Scientist: This site poses a mixed problem. A greasy strand lies next to a loop carrying acids, and a second loop close by carries bases, so a binder has to bury oily surface without stranding charge of either sign. The target is a restriction endonuclease from Archaeoglobi archaeon, possibly just one domain of it, and the binder is a nanobody. Here are the two chains, each numbered straight along the sequence shown, not by an antibody scheme.
Target: MWQKFERFIEEIFSHHGYETIVHHVFFYRARRYEVDVLAVRDERVFAVDCKFYQNHWYRRSKIRGEAKRHSRRCEALSEKLGKRVIPLLVTLIEEDILMEEGCIIISHEKLNDFLLNAEIYLEELGVIF
Starting nanobody: EVQLVESGGGLVQPGGSLRLSCAASGFRVSAYVMSWVRQAPGKGLEWVSYINAYRGITNYADSVKGRFTISRDNSKNTLYLQMNSLRAEDTASYYCARQAILTLEFDVWGQGTLVTVSS

This is the structural model for those sequences.
Amino acid sequence: MWQKFERFIEEIFSHHGYETIVHHVFFYRARRYEVDVLAVRDERVFAVDCKFYQNHWYRRSKIRGEAKRHSRRCEALSEKLGKRVIPLLVTLIEEDILMEEGCIIISHEKLNDFLLNAEIYLEELGVIF
Amino acid sequence: EVQLVESGGGLVQPGGSLRLSCAASGFRVSAYVMSWVRQAPGKGLEWVSYINAYRGITNYADSVKGRFTISRDNSKNTLYLQMNSLRAEDTASYYCARQAILTLEFDVWGQGTLVTVSS
């Protein structure tokens, strides 16, 4: 189920013209990291963490914790690649667009609109200028 | 179309200075790791310097450290290499190159500009 969710998210990025790598592994300062989807189009790089949470009542604090970890992971990837990597956490259940320590949190249902209007959203969130 | 065009090469005396320019089109130099690479006559490619797209960190080959400075001007979409205290062994064709985002390979190269350091 969660493996199908990751492939579904990857397919959305591919349909928007992104080159994608699923389960991208990298090493930085002798530590191993893995991102669920790495998506590149032109000058834009997203690293995506896919979260398949079905239980509503404790989800918000767990999602914020995962977003903080993903932001740190993407800081490591940005340093390794020498390029800004935008951390994105994609959830199954609808949430408002949130930002936690630089990680954008968005539901899979809003991802298509987000990618169509990415420059506008990224500017509004202070990720690009 | 993505393109890099170098300029500023020429003949210079030892101890002299030159500034190389690399004009980019079809992409923003601020968004990519950009490098200078040189090739001396009859030799292989030698990496010279880079400037990254995350915090603008620079690095240099030991052979040029302290003498060469890489920079960019985002308003002109141009990469520079300031070369000071030039030596005969700096004689080479100098290329600017864009690093691919997902690999460590260079995916766009300029045609090169020749620097000759001679008395």

Colleague: Every effect I report comes from how a structure prediction model scores the interface; structures and outcomes alike are computed, not measured. In the starting model, the nanobody's first loop (CDR1) meets target residues Asp42 and Glu43, its second (CDR2) covers Gly82, Lys83 and the neighbouring helix, and its third (CDR3) lies on the strand around Val40.

Scientist: Start with the double mutant Arg28Lys plus Asn52Val. In CDR1, Arg28 forms a salt bridge with target Glu43 and a hydrogen bond to it through its own backbone. In CDR2, Asn52 sits against target Gly82. What happens?

Colleague: The pair is expected to hurt badly, so the starting design remains the parent. The model no longer settles on a docking pose, which leaves no new contacts to read. Lysine keeps the positive charge, so the loss of asparagine's polarity may matter more, but the pair can't be separated.

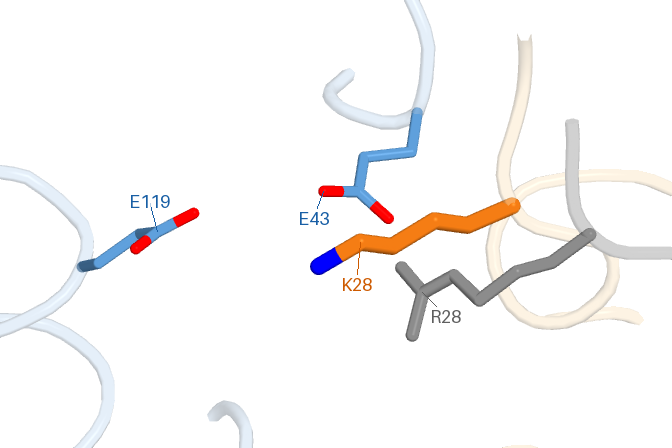
Close-up of Arg28Lys, with the old side chain in gray, the new one in orange and target residues Glu43 and Glu119 in blue. Dashes in these pictures mark polar contacts in a single prediction; only those that persist from model to model count as bonds in the text.

Scientist: Next, Phe27Tyr with Tyr32Trp, both in CDR1. Phe27 only grazes target Glu43. Tyr32 packs on Glu43, and its side chain hydrogen-bonds to the backbone of Asp42.

Colleague: Here the modelled interaction gets stronger, and both substitutions carry forward into a new parent. Trp32 gives up the hydrogen bond but lies against both Asp42 and Glu43, while Tyr27 makes no lasting contact. Ile101 in CDR3 now reaches Glu43, though Arg28 loses its packing and backbone hydrogen bond there. A broader aromatic surface at position 32 is a plausible reason.

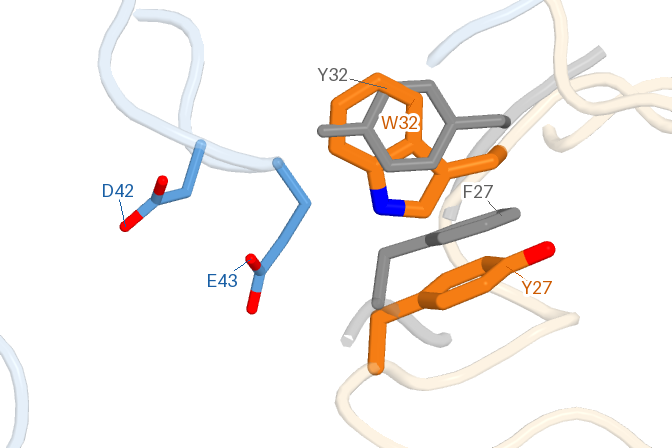
Close-up of Tyr32Trp and Phe27Tyr beside target residues Asp42 and Glu43.

Scientist: Now Ala31Val with Val33Ser. Ala31 packs on target Glu43 and hydrogen-bonds through its backbone to Lys83; Val33 rests on Gly82.

Colleague: The modelled interface deteriorates badly, and the parent stands. No reliable placement comes out of the model, so the new side chains can't be assigned contacts. Serine is smaller and more polar than valine, which may cost packing on Gly82, but Ala31Val could be equally to blame.

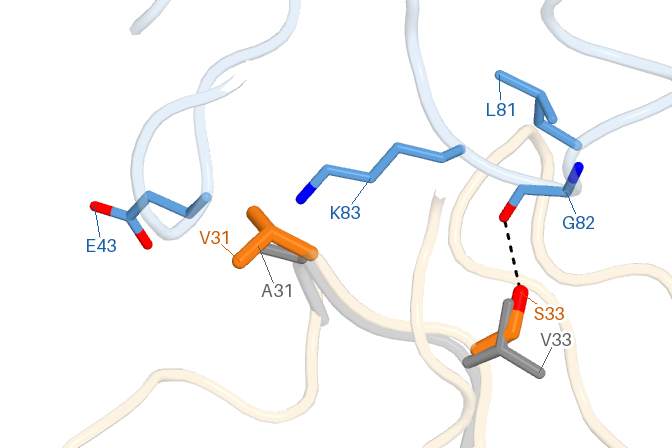
Close-up of Ala31Val and Val33Ser, with target residues Glu43, Leu81, Gly82 and Lys83 drawn.

Scientist: What about Ala53Trp together with Ile101Ser? Ala53, in CDR2, shares a backbone-to-backbone hydrogen bond with target Gly82 and packs on Lys83. Ile101 packs on Val40, Glu43 and Val45.

Colleague: That mutant is predicted to weaken binding by a wide margin, so the parent is kept. The docking becomes uncertain. Two explanations compete: tryptophan may be too large for alanine's place, and serine takes oily surface away from the valines. Nothing here tells them apart.

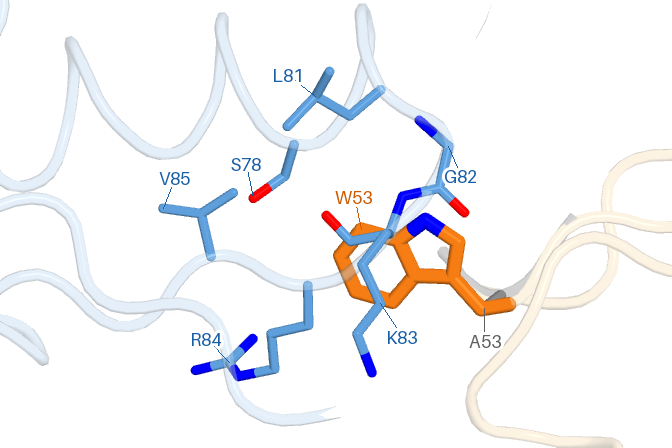
Close-up of Ala53Trp laid onto the earlier design's pose, near target residues Gly82, Lys83 and Arg84.

Scientist: A milder change at 101, then: Ile101Val, paired with Val33Tyr. The old contacts are the same, Ile101 on target Val40, Glu43 and Val45, and Val33 on Gly82.

Colleague: Binding is predicted to diminish sharply, and the parent doesn't change. Again the model finds no pose it trusts. Ile101Val keeps the oily character and trims only a little bulk, so the much larger tyrosine at 33 is the likelier problem, though that remains a guess.

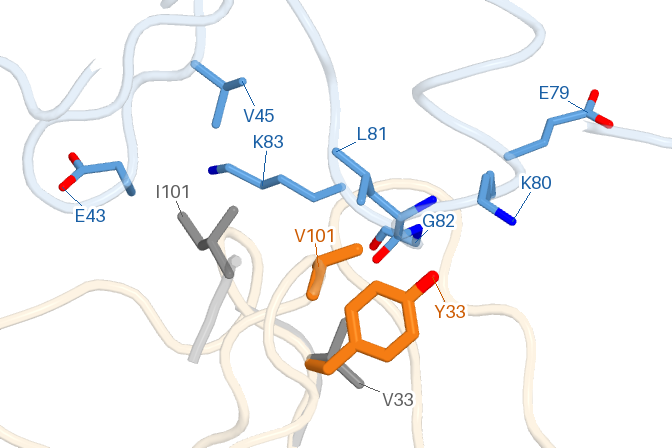
Close-up of Ile101Val and Val33Tyr laid onto the earlier design's pose, with target residues including Val45, Gly82 and Lys83.

Scientist: Take position 53 alone: Ala53Glu. The alanine has that backbone pairing with target Gly82 and its packing on Lys83. Could an acid work beside a lysine?

Colleague: The substitution is expected to hurt, and by a lot; alanine stays in the parent. The predicted docking is lost, and with no second change this one has to answer for it. Opposite charge near Lys83 doesn't rescue it, so size is the likelier trouble: glutamate, like tryptophan, is much bulkier than alanine.

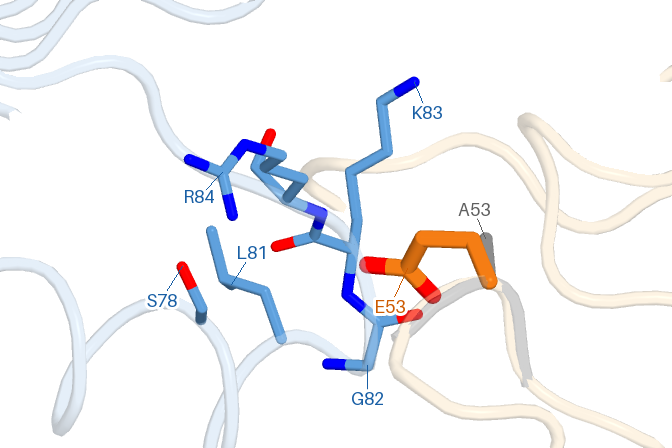
Close-up of Ala53Glu laid onto the earlier design's pose, near target residues Gly82, Lys83 and Arg84.

Scientist: Ala31Val again, this time with Tyr54Gln. Ala31 touches Glu43 and Lys83 as before. Tyr54, in CDR2, spreads over target Ser78, Glu79, Gly82, Lys83 and Arg84, and pairs backbone to backbone with Gly82.

Colleague: The modelled interaction gets far weaker, leaving the parent as it was. No dependable set of contacts replaces the old one. Glutamine has no aromatic ring to cover that surface, which may be the cause, but the valine came along too.

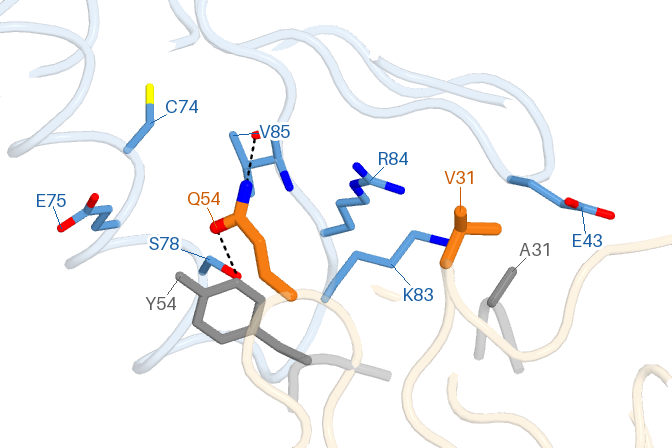
Close-up of Tyr54Gln and Ala31Val, with target residues including Glu43, Ser78, Lys83 and Arg84.

Scientist: Then Tyr27Phe, which restores the original residue at 27. The tyrosine has no steady contact with the target.

Colleague: The modelled interface is essentially unchanged, so the parent keeps Tyr27. Phe27 makes no steady contact either, which fits the flat result. It also suggests that the earlier gain, when 27 and 32 changed together, owes little to position 27.

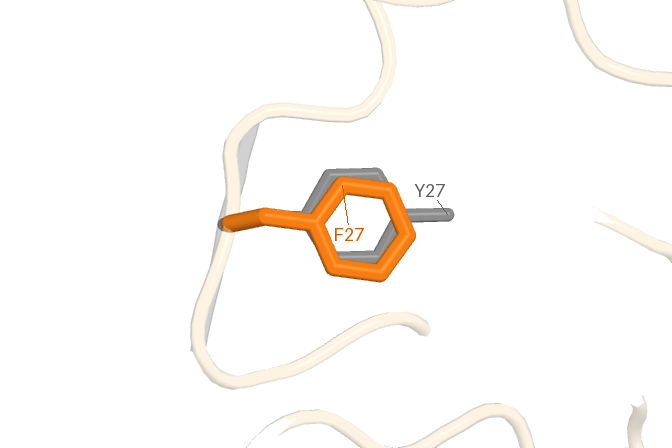
Close-up of Tyr27Phe, where no target residue is close enough to be drawn.

Scientist: Tyr54Asp with Leu102Ile? Tyr54 has the broad contact just described, and Leu102, in CDR3, packs on target Val40.

Colleague: A large loss is predicted for binding, and the parent holds. The model can't place this mutant with confidence. Leucine to isoleucine is a small change between oily side chains, so replacing the aromatic ring with a short acid is the more likely cause, without being proven.

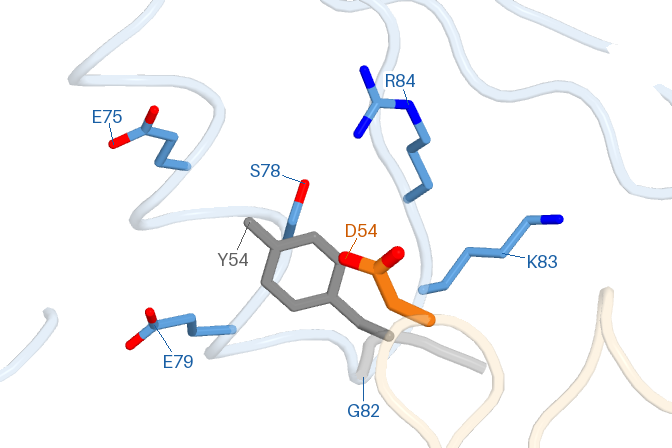
Close-up of Tyr54Asp laid onto the earlier design's pose, with target residues including Ser78, Gly82, Lys83 and Arg84.

Scientist: Consider Ala31Tyr plus Asn52Thr. Ala31 packs on target Glu43 and uses its backbone to hydrogen-bond Lys83; Asn52 sits on Gly82.

Colleague: This one is predicted to weaken binding severely, so neither substitution enters the parent. The old contacts have no trustworthy successors. Tyrosine adds a lot of bulk at 31, and threonine changes the shape next to Gly82; the contacts don't say which matters.

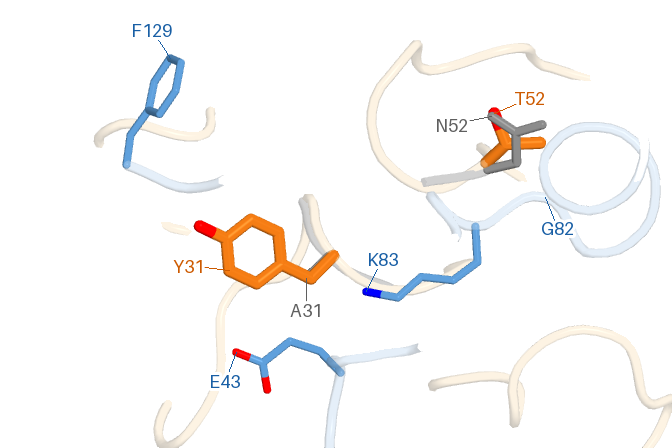
Close-up of Ala31Tyr and Asn52Thr laid onto the earlier design's pose, near target residues Glu43, Gly82 and Lys83.

Scientist: Can we isolate Tyr54Gln? The tyrosine still covers target Ser78 through Arg84 and pairs with the Gly82 backbone.

Colleague: On its own it is expected to hurt just as seriously, and the parent retains Tyr54. The confident docking disappears, so this substitution is enough to undo the model. Glutamine is polar and fairly long but not aromatic, which points to the ring as the likely missing piece.

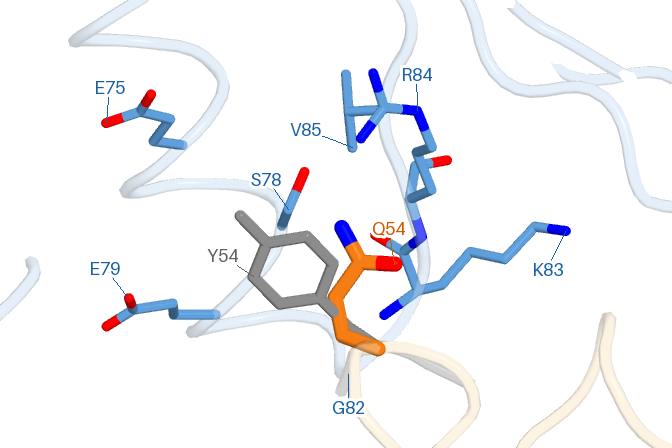
Close-up of Tyr54Gln laid onto the earlier design's pose, with target residues including Ser78, Glu79, Lys83 and Arg84.

Scientist: Tyr27Phe comes back, now with Asn52Lys. Tyr27 has no steady contact, and Asn52 rests on target Gly82.

Colleague: The modelled interface deteriorates by a large amount, and the parent is retained. No pose stands out. Tyr27Phe is neutral by itself in this same parent, so Asn52Lys probably carries the damage. Lysine is longer than asparagine and brings positive charge close to the target's own Lys83 and Arg84, a likely clash of like charges.

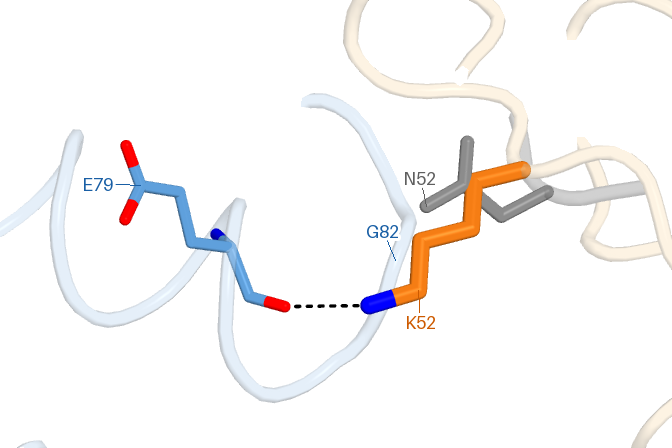
Close-up of Asn52Lys, with target residues Glu79 and Gly82 drawn.

Scientist: Trp32Lys with Tyr54Ser, then. Trp32 packs on target Asp42 and Glu43, so a lysine there would face two acids. Tyr54 has its usual wide contact.

Colleague: Even so, the modelled interaction gets much weaker, and the parent keeps both aromatics. The prediction offers no firm contacts for either newcomer. Serine removes nearly all of tyrosine's surface, which could outweigh anything lysine gains from the acids; lysine's own effect stays hidden.

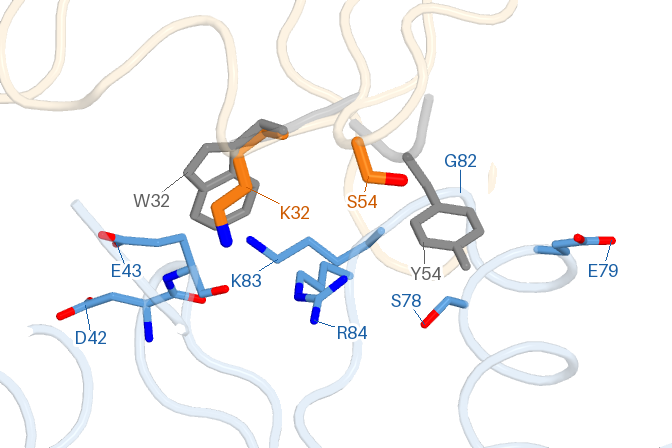
Close-up of Tyr54Ser and Trp32Lys laid onto the earlier design's pose, with target residues including Asp42, Glu43, Lys83 and Arg84.

Scientist: Over in CDR3, Leu104Gln. The leucine makes no steady contact with the target.

Colleague: This substitution is predicted to boost binding, and Gln104 joins the parent. The new side chain just brushes target Leu81, while neighbouring Leu102 picks up packing on Leu38. A polar residue may suit this spot better than an oily one with nothing to bury against, but such thin contacts don't really explain the gain.

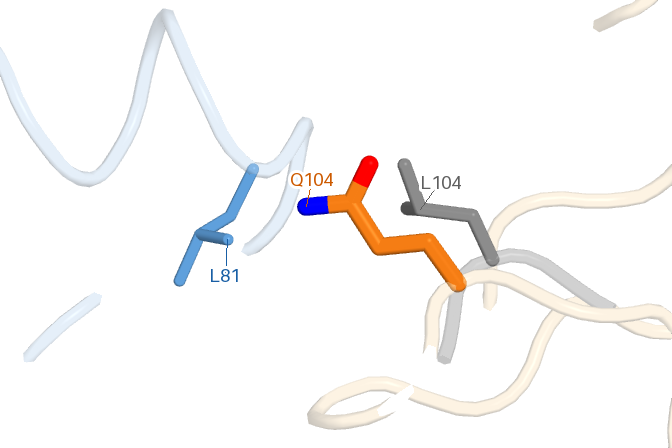
Close-up of Leu104Gln near target residue Leu81.

Scientist: Back to CDR1 with Ala31Trp and Trp32Tyr. Ala31 packs on target Glu43 with its backbone bonded to Lys83, and Trp32 packs on Asp42 and Glu43.

Colleague: The pair is expected to help, and both substitutions go into the parent. Trp31 now packs on Asp42 and Glu43 and keeps the backbone hydrogen bond to Lys83; Tyr32 packs on Asp42 and hydrogen-bonds to it. In exchange, Ile101 lets go of Val45, and Leu102 loses Glu19 and Leu38. The likely benefit is two aromatics sharing the acidic loop, one of them able to hydrogen-bond.

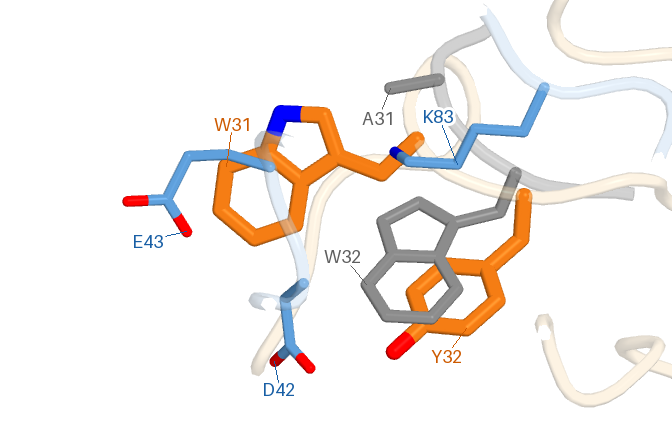
Close-up of Ala31Trp and Trp32Tyr beside target residues Asp42, Glu43 and Lys83.

Scientist: Now Val33Ile with Leu102Glu. Val33 sits on target Gly82 and Leu102 on Val40.

Colleague: Binding is predicted to fall steeply, so the parent is unaltered. The model loses its grip on the pose. Glutamate places a charge against oily Val40, a probable mismatch, whereas Val33Ile adds only a little bulk. Still, the two were not tested apart.

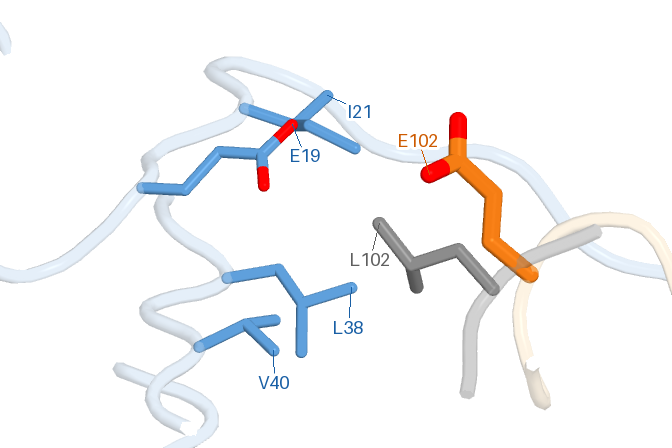
Close-up of Leu102Glu laid onto the earlier design's pose, near target residues Glu19, Ile21, Leu38 and Val40.

Scientist: And Trp31Tyr with Gln104Trp? Trp31 packs on target Asp42 and Glu43 with its backbone bonded to Lys83. The side chain of Gln104 now hydrogen-bonds to the backbone of Lys80.

Colleague: The mutant is expected to hurt a great deal, and the parent keeps Trp31 and Gln104. No settled contacts emerge. Tryptophan at 104 is much larger and can't readily replace glutamine's polar contact, while tyrosine at 31 is a smaller aromatic. Either could be responsible.

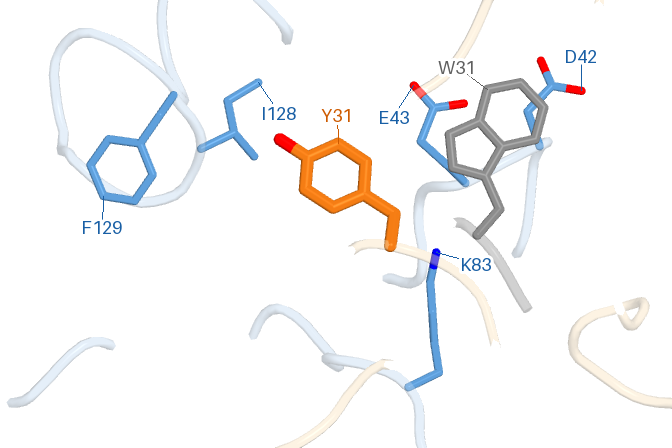
Close-up of Trp31Tyr, with target residues including Asp42, Glu43 and Lys83.

Scientist: Tyr54Phe keeps the ring and drops only the hydroxyl. The tyrosine packs on target Ser78, Glu79, Gly82, Lys83 and Arg84, and pairs with Gly82 through the backbone.

Colleague: The modelled interface deteriorates heavily all the same, and Tyr54 stays. This time there are contacts to read: the binder shifts, and Phe54 touches only Ser78 and Arg84. The hydroxyl evidently matters to the prediction, perhaps through its polarity, but the listed contacts show no hydrogen bond from it, so the reason stays open.

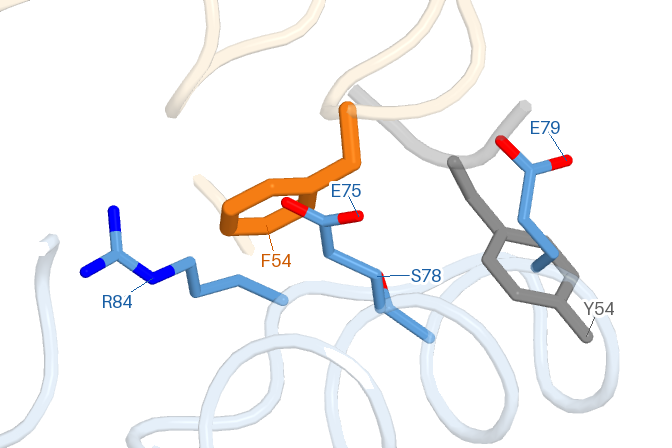
Close-up of Tyr54Phe with the old binder laid onto the new pose, near target residues Glu75, Ser78, Glu79 and Arg84.

Scientist: So which design comes out on top?

Colleague: The parent that already holds Tyr27, Trp31 and Gln104, with Tyr32 back to its original identity. It is predicted to bind far more strongly than the starting nanobody, and its modelled pose is confident.
Final nanobody: EVQLVESGGGLVQPGGSLRLSCAASGYRVSWYVMSWVRQAPGKGLEWVSYINAYRGITNYADSVKGRFTISRDNSKNTLYLQMNSLRAEDTASYYCARQAILTQEFDVWGQGTLVTVSS

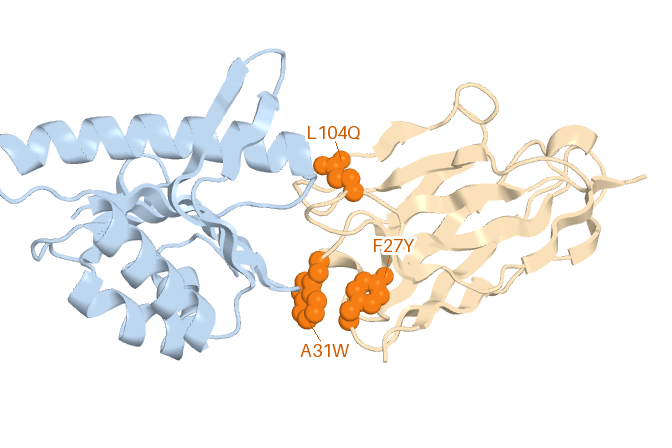
The whole final complex, with the target in pale blue, the binder in pale orange and the side chains that differ from the start as orange spheres.

Scientist: What does this target want from a binder, then?

Colleague: Above all, the predictions favor tyrosine at 54, over target residues Ser78 to Arg84. Phenylalanine and glutamine each fail there alone, and aspartate and serine fail in pairs. Next to it, position 53 favors small alanine: glutamate fails alone and tryptophan in a pair, so avoid bulk. Asparagine suits 52, against Gly82; lysine there is probably harmful, while valine and threonine lost only in company.

Scientist: And the first loop?

Colleague: Facing Asp42 and Glu43, it favors aromatics: Trp31 beside Tyr32 is the best combination seen, though its two changes arrived together. Valine and tyrosine at 31 appear only in losing pairs, so neither is ruled out. Val33 is best left alone, with the same caution, since serine, tyrosine and isoleucine were never tried singly. Position 27 accepts tyrosine or phenylalanine.

Scientist: That leaves the third loop.

Colleague: Keep 101 and 102 oily, for Val40; serine at 101 and glutamate at 102 both sit in losing pairs, so that advice is chemically sensible but not isolated. At 104, glutamine is favored over leucine, and tryptophan is doubtful. The final model also shows Arg55 in a salt bridge with target Glu75, a contact worth keeping although no substitution tests it.